Client: Which surface of the target does this binder cover?

Consultant: A patch of helices and loops on a phosphopantetheine binding protein from Myceligenerans, where exposed hydrophobic side chains lie among polar and charged ones. All structures and binding effects discussed here are computed predictions, not laboratory measurements.

Client: The target sequence is: MTTHDVSKMDSTVTDDLAAAVGESWAEVLGVAPGTPGTFLSLGGHSIAANRLRSRLARLGVTVTLTDLFDDPSLEDLLHTLRGRADTATDDQDEVSR

The starting minibinder, 89 residues long, is: SRKRRVFRRLMQRDGFYYLFAGLHEQVDSAAEAELERLAREVMNAPDEDEQLRAFKRYIRFVKRNRKAEGGDPDVAEFLDNLLEFLDEI

The first step is F78K, in binder helix 5, where Phe78 rests against target Ser46 and Asn50. How should it rank against the start?

Consultant: Below it in predicted binding, so the start remains the running best. No reliable bound arrangement emerges, perhaps because burying lysine's charge is costly.

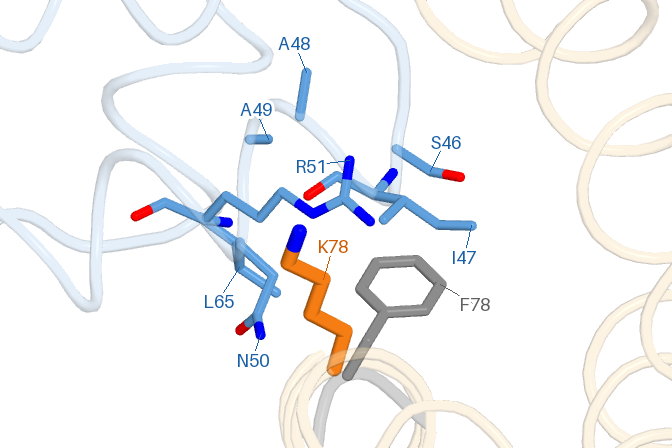
F78K laid onto the earlier design's pose near target Ser46, Ile47 and Asn50, with the old side chain gray, the new one orange and target residues blue. The close-ups each come from a single predicted structure, whose polar contacts are dashed; the text counts only contacts that most of the models share.

Client: Binder Leu23 in helix 2 grazes target Ile47, and Leu82 in helix 5 grazes target Leu65 and Phe69. Do L23F and L82W make the binder stickier?

Consultant: No, less sticky in the prediction, and the pair is dropped. The binder's placement becomes uncertain. The larger rings may crowd the interface, but neither can be blamed alone.

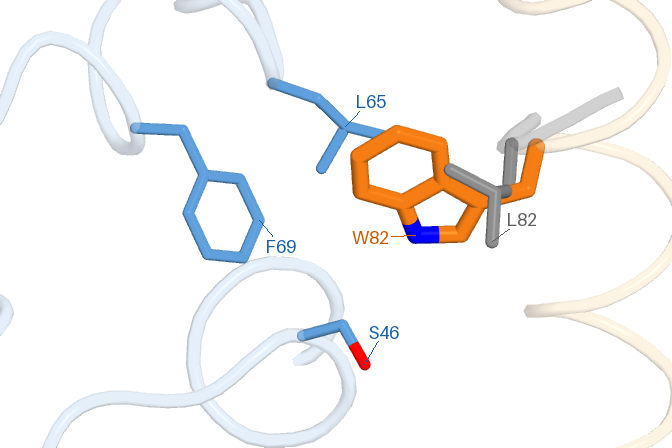
L82W beside target Ser46, Leu65 and Phe69.

Client: Binder Arg9 in helix 1 makes a salt bridge and a hydrogen bond with target Asp70, while Asp14 in binder helix 2 has no lasting contact. Rate R9N with D14H.

Consultant: Beneficial, the prediction says, and both are kept. Asn9 gives up those bonds, but His14 meets target Leu40. Binder Lys3, Tyr18 and Phe85 also reach target Thr66, Leu40 and Phe69, respectively. The broader contact may outweigh the lost charge pair.

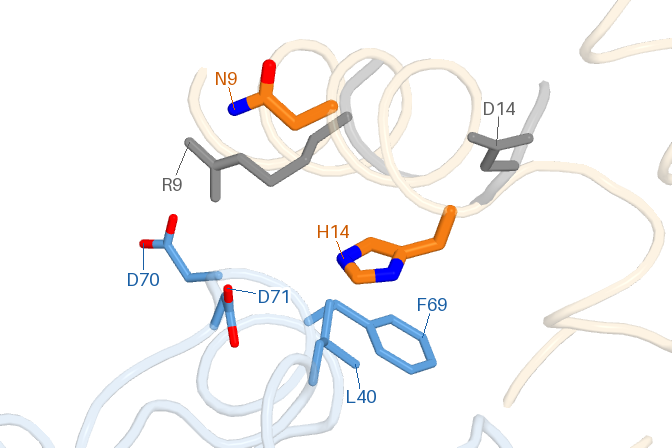
R9N and D14H with target Leu40, Phe69, Asp70 and Asp71.

Client: Tell me whether F78L, replacing the ring against target Ser46 and Asn50, affects binding.

Consultant: It seems to: predicted binding improves, and Leu78 joins the running best. It keeps both contacts and adds target Ile47, while binder Leu82 settles onto target Leu65 and Phe69. A smaller hydrophobic side chain probably lets helix 5 sit more snugly.

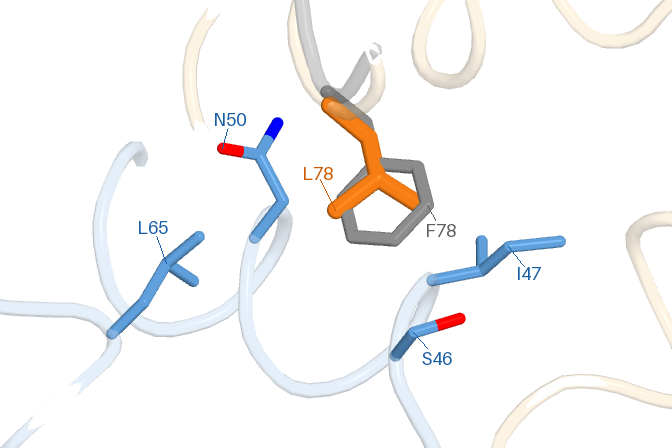
F78L among target Ser46, Ile47, Asn50 and Leu65.

Client: Binder Tyr18 in helix 2 now lies against target Gly43 and hydrogen-bonds to its backbone. Is it true that Y18H would leave binding unaffected?

Consultant: Yes, essentially unaffected as modelled, so it is not adopted here. His18 touches target Leu40 and bonds to the backbone of target Gly44 and Ser46, but binder Phe85 leaves target Phe69. Gains and losses may cancel.

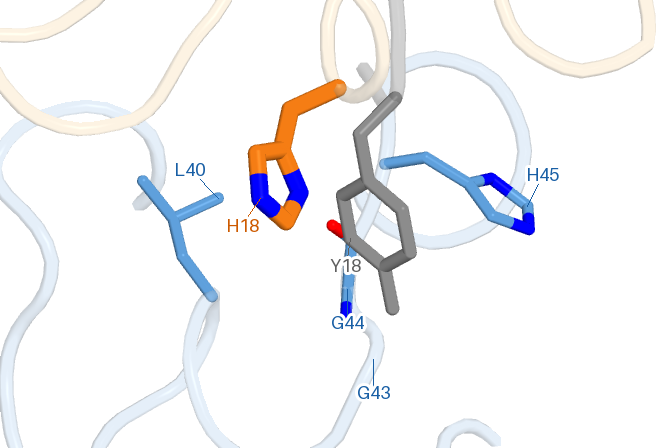
Y18H beside target Leu40, Gly43, Gly44 and His45.

Client: Asp74, in a binder loop, pairs with target Arg51. Binder Leu78 covers target Ser46, Ile47 and Asn50, and binder Leu82 covers target Leu65 and Phe69. Where does a variant with D74Q, L78I and L82F rank?

Consultant: Far below the running best in predicted binding, and it is discarded. It finds no convincing position on the target. Losing a salt bridge while reshaping two fitted leucines could explain that, though their effects cannot be separated.

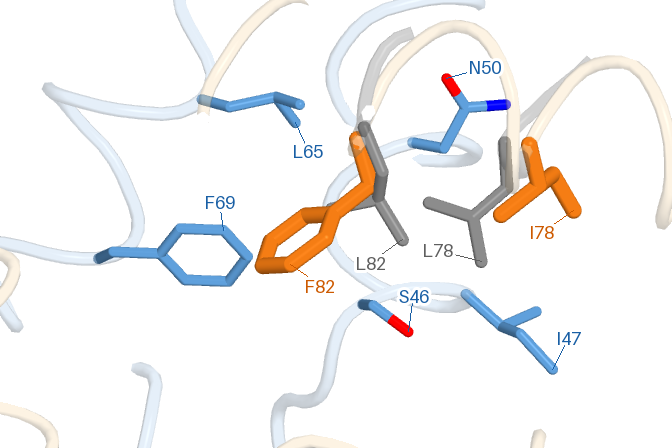
L78I and L82F with target Ser46, Ile47, Asn50, Leu65 and Phe69.

Client: Binder Val6 in helix 1 nestles among target Thr66, Phe69 and Asp70. Does V6A make the binder stickier?

Consultant: No, it is predicted to be much less sticky, so valine stays. Of those partners, Ala6 reaches only Phe69. Valine's two extra methyl groups apparently fill space that matters for seating this helix.

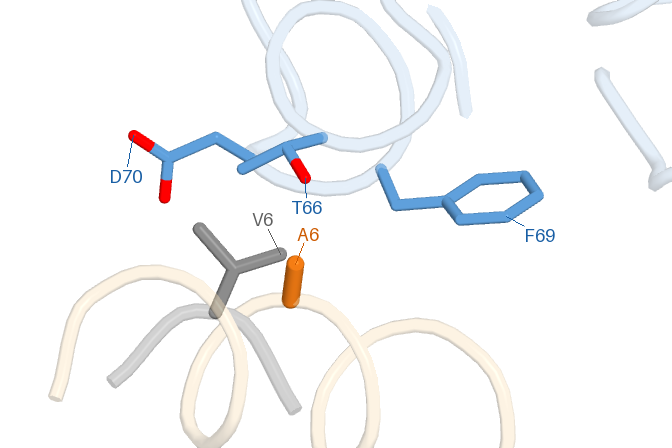
V6A against target Thr66, Phe69 and Asp70.

Client: Asp72, in a binder loop, forms a salt bridge with target Arg51. How would you rate D72E?

Consultant: Neutral, most likely, going by the prediction, and aspartate stays. Glu72 makes the same bridge, suggesting that this pairing tolerates a longer side chain without profiting from it.

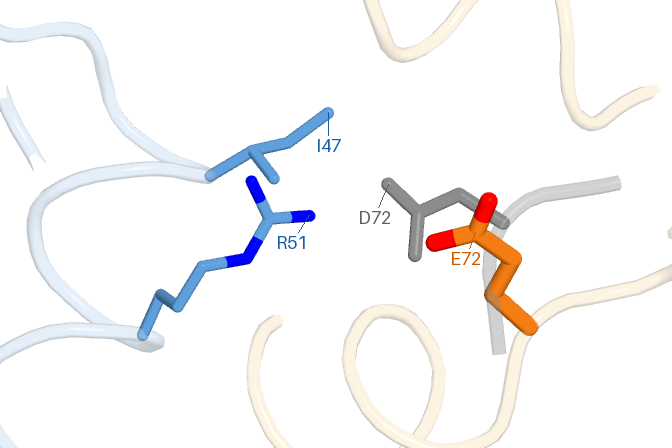
D72E near target Ile47 and Arg51.

Client: Binder Arg5 in helix 1 and Arg13 in helix 2 pair with target Asp70 and Asp71, respectively, and binder Tyr18 contacts target Gly43. Tell me whether R5Y, R13E and Y18W affect binding.

Consultant: They seem to: computed binding weakens, so none is kept. Both salt bridges vanish, while Trp18 moves against target His45 and Phe69 and bonds to the target's Ser46 backbone. Losing positive charge beside an acidic patch plausibly costs more than the ring supplies.

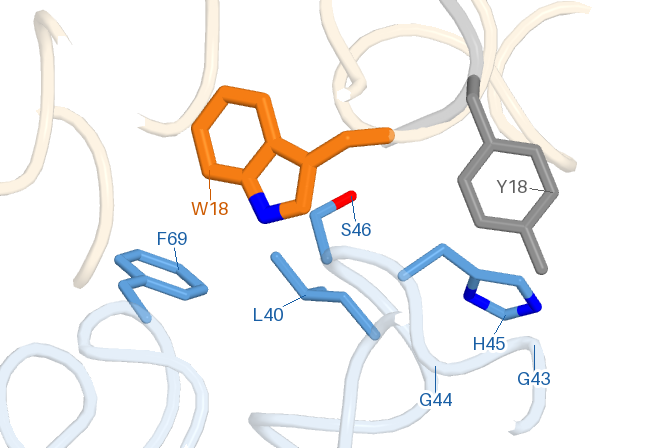
Y18W with target Leu40, Gly43, His45, Ser46 and Phe69.

Client: Binder Lys3 in helix 1 leans on target Thr66, and Gly22 in binder helix 2 just brushes target Ile47. Would K3V with G22I leave binding unaffected?

Consultant: No, predicted binding drops sharply, and both are set aside. There is no dependable complex to inspect. Isoleucine may not fit where glycine left room, but the lysine replacement could also contribute.

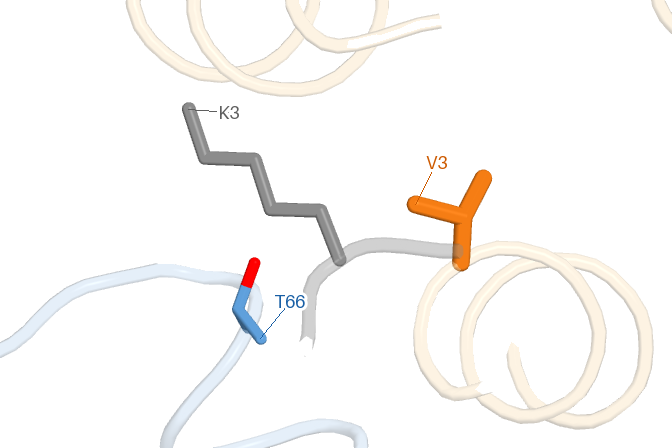
K3V beside target Thr66.

Client: Binder Val6 touches target Thr66, Phe69 and Asp70. In binder helix 5, Glu77 bonds to target Asn50 and Arg53, and Leu78 covers target Ser46, Ile47 and Asn50. How do V6T, E77D and L78R together rank?

Consultant: Far below the running best, by prediction, so nothing carries forward. The binding geometry is unresolved. Two hydrophobic contact residues turn polar or charged and an acid gets shorter; any of these might hurt.

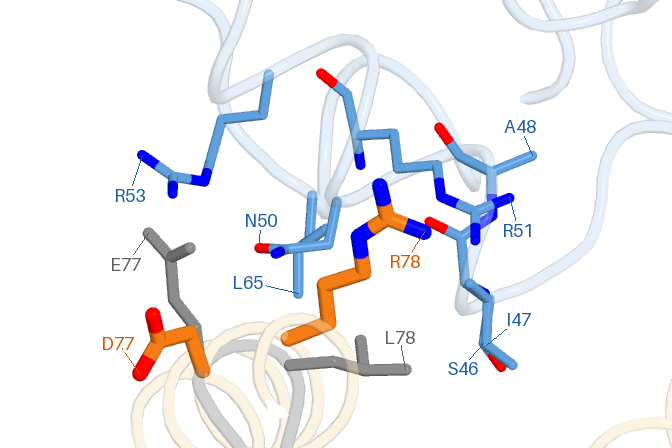
L78R and E77D laid onto the earlier design's pose near target Ser46, Ile47, Asn50 and Arg53.

Client: Binder Tyr18 contacts target Gly43, while Asn81 in binder helix 5 hydrogen-bonds to target Asn50 and touches target Leu65. Do Y18H and N81L make the binder stickier?

Consultant: Yes, stickier as modelled, and both enter the running best. His18 again bonds to the target backbone at Gly44 and Ser46, Leu81 lies along target Arg53, and binder Tyr17 meets target His45. Since Y18H alone is neutral, the gain probably comes from Leu81 or the combination. Arginine's carbon stem can offer leucine a nonpolar surface.

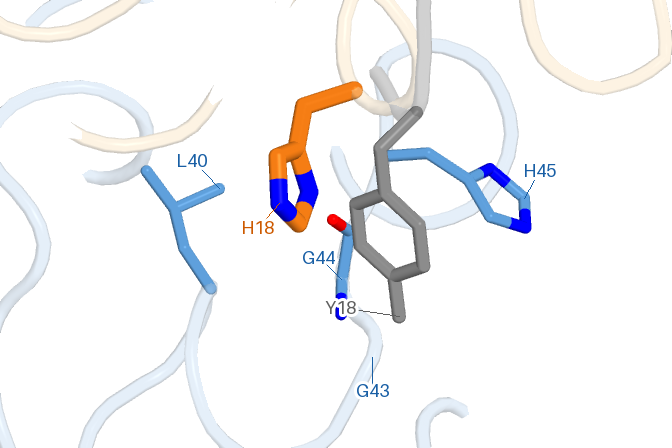
Y18H with target Leu40, Gly43, Gly44 and His45.

Client: Binder His18 now contacts target Leu40, Gly44 and Ser46, and binder Leu78 still covers target Ser46, Ile47 and Asn50. Rate H18W with L78S.

Consultant: Very harmful, the prediction indicates, so neither stays. Trp18 keeps the Ser46 bond but trades its other partners for target Phe69. Ser78 retains only Asn50, now with a hydrogen bond, which probably cannot make up for leucine's packing.

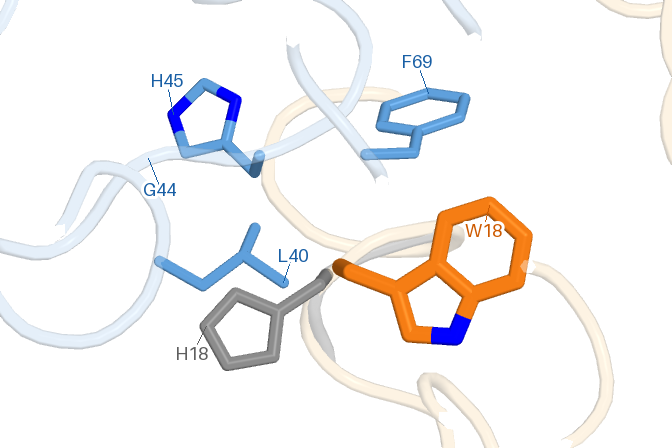
H18W near target Leu40, Gly44, His45 and Phe69.

Client: In binder helix 1, Arg2 touches target Thr66 and bridges to target Asp67 and Asp70, though close to the target's like-charged Arg84. Binder Leu10 rests on target Leu40 and Phe69. Tell me whether R2L with L10Y affects binding.

Consultant: It seems to: modelled binding weakens greatly, and the pair is rejected. Leu2 has no stable partner. Tyr10 keeps leucine's contacts, but binder His18 loses its bonds to the target backbone. The missing salt bridges are a likely cause, possibly alongside a shift forced by tyrosine.

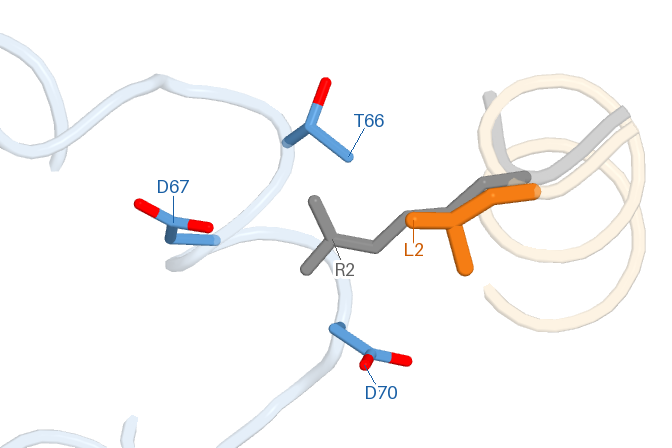
R2L beside target Thr66, Asp67 and Asp70.

Client: Binder Gly15 in helix 2 has no consistent target contact. Is it true that G15N would leave binding unaffected?

Consultant: No, binding is expected to rise, and Asn15 is kept. It only skims target Leu40, which hardly explains the gain. The effect may be indirect: binder His18 now presses on target Gly43 and Gly44, and binder Leu19 takes over target Leu40 from binder Leu10 and His14.

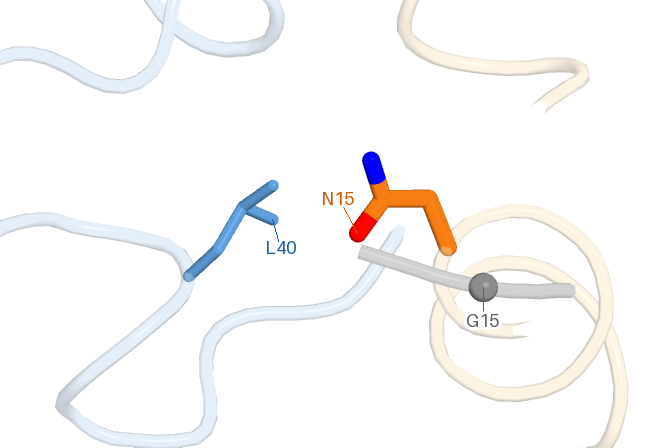
G15N near target Leu40.

Client: Binder Asn9 has no regular partner, while binder Leu23 and Val75, the latter in helix 5, both touch target Ile47. How should N9R, L23F and V75I together be ranked?

Consultant: Above the running best in predicted binding, so all three are kept. Arg9 bridges to target Asp70, bonds to the target's Phe69 backbone and touches target Asp71. Ile75 stays on Ile47, joined by binder Gln26, while Phe23 makes only glancing contact. Binder Asp74 loses its bridge to target Arg51. The restored arginine may help, but this step isolates no single replacement.

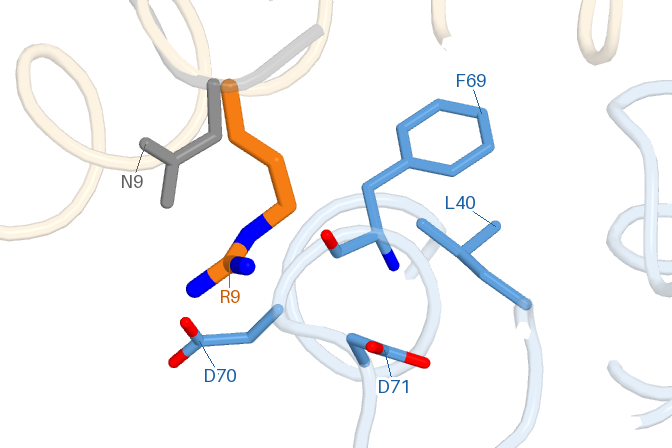
N9R with target Leu40, Phe69, Asp70 and Asp71.

Client: Binder Leu10 now rests on target Phe69. Does L10R make the binder stickier?

Consultant: No, far less sticky by prediction, so leucine stays. Arg10 touches target Leu40 and Phe69 and bonds to the latter's backbone, but binder Arg9 and Leu19 lose target Asp71 and Leu40, respectively. Placing a charge among hydrophobic residues probably costs more than the bond returns.

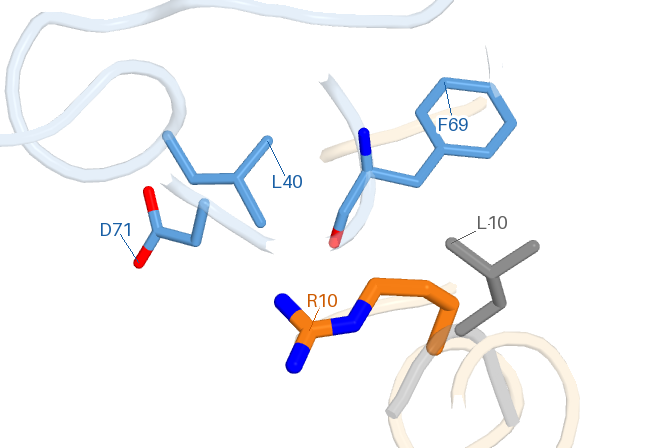
L10R beside target Leu40, Phe69 and Asp71.

Client: Which design is best overall?

Consultant: The one carrying D14H, G15N, Y18H, L23F, V75I, F78L and N81L, with Arg9 restored. It is predicted to bind far better than the start, with a confidently modelled interface. Its sequence is: SRKRRVFRRLMQRHNFYHLFAGFHEQVDSAAEAELERLAREVMNAPDEDEQLRAFKRYIRFVKRNRKAEGGDPDIAELLDLLLEFLDEI

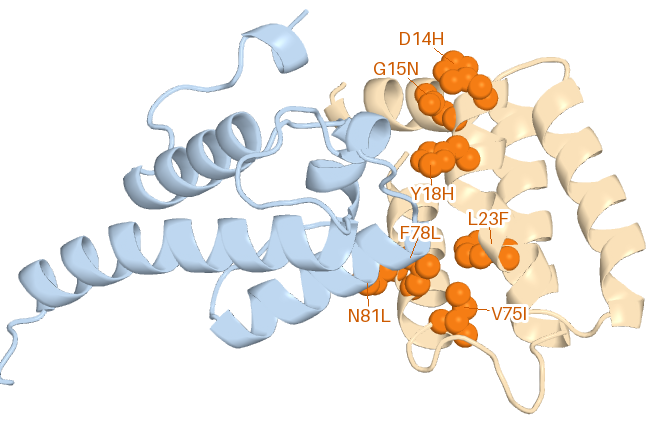
The whole final complex, with the target pale blue, the binder pale orange and side chains that differ from the start as orange spheres.

Client: What does this target want from a binder?

Consultant: The predictions favor closely fitted hydrophobic side chains around target Ile47, Leu65 and Phe69. Single replacements give the clearest support for binder Val6, Leu10 and Leu78. Binder Ile75, Leu81 and Leu82 extend that surface, although their evidence comes from combined replacements.

The favored design also sets binder Arg2, Arg5 and Arg9 against the target's acidic patch around Asp70, and binder Glu77 against target Asn50 and Arg53. Binder His18 and Leu19 add packing and backbone hydrogen bonds along target Gly43 to Ser46, with asparagine preferred over glycine at nearby binder position 15.

The predictions argue against shrinking binder Val6 or putting a positive charge at binder position 10 or 78. They also disfavor the combinations that enlarge binder Gly22 or Leu82, or remove binder Arg2 or Arg5. A new hydrogen bond is no guarantee of better predicted binding when it comes at the expense of a well-fitted leucine.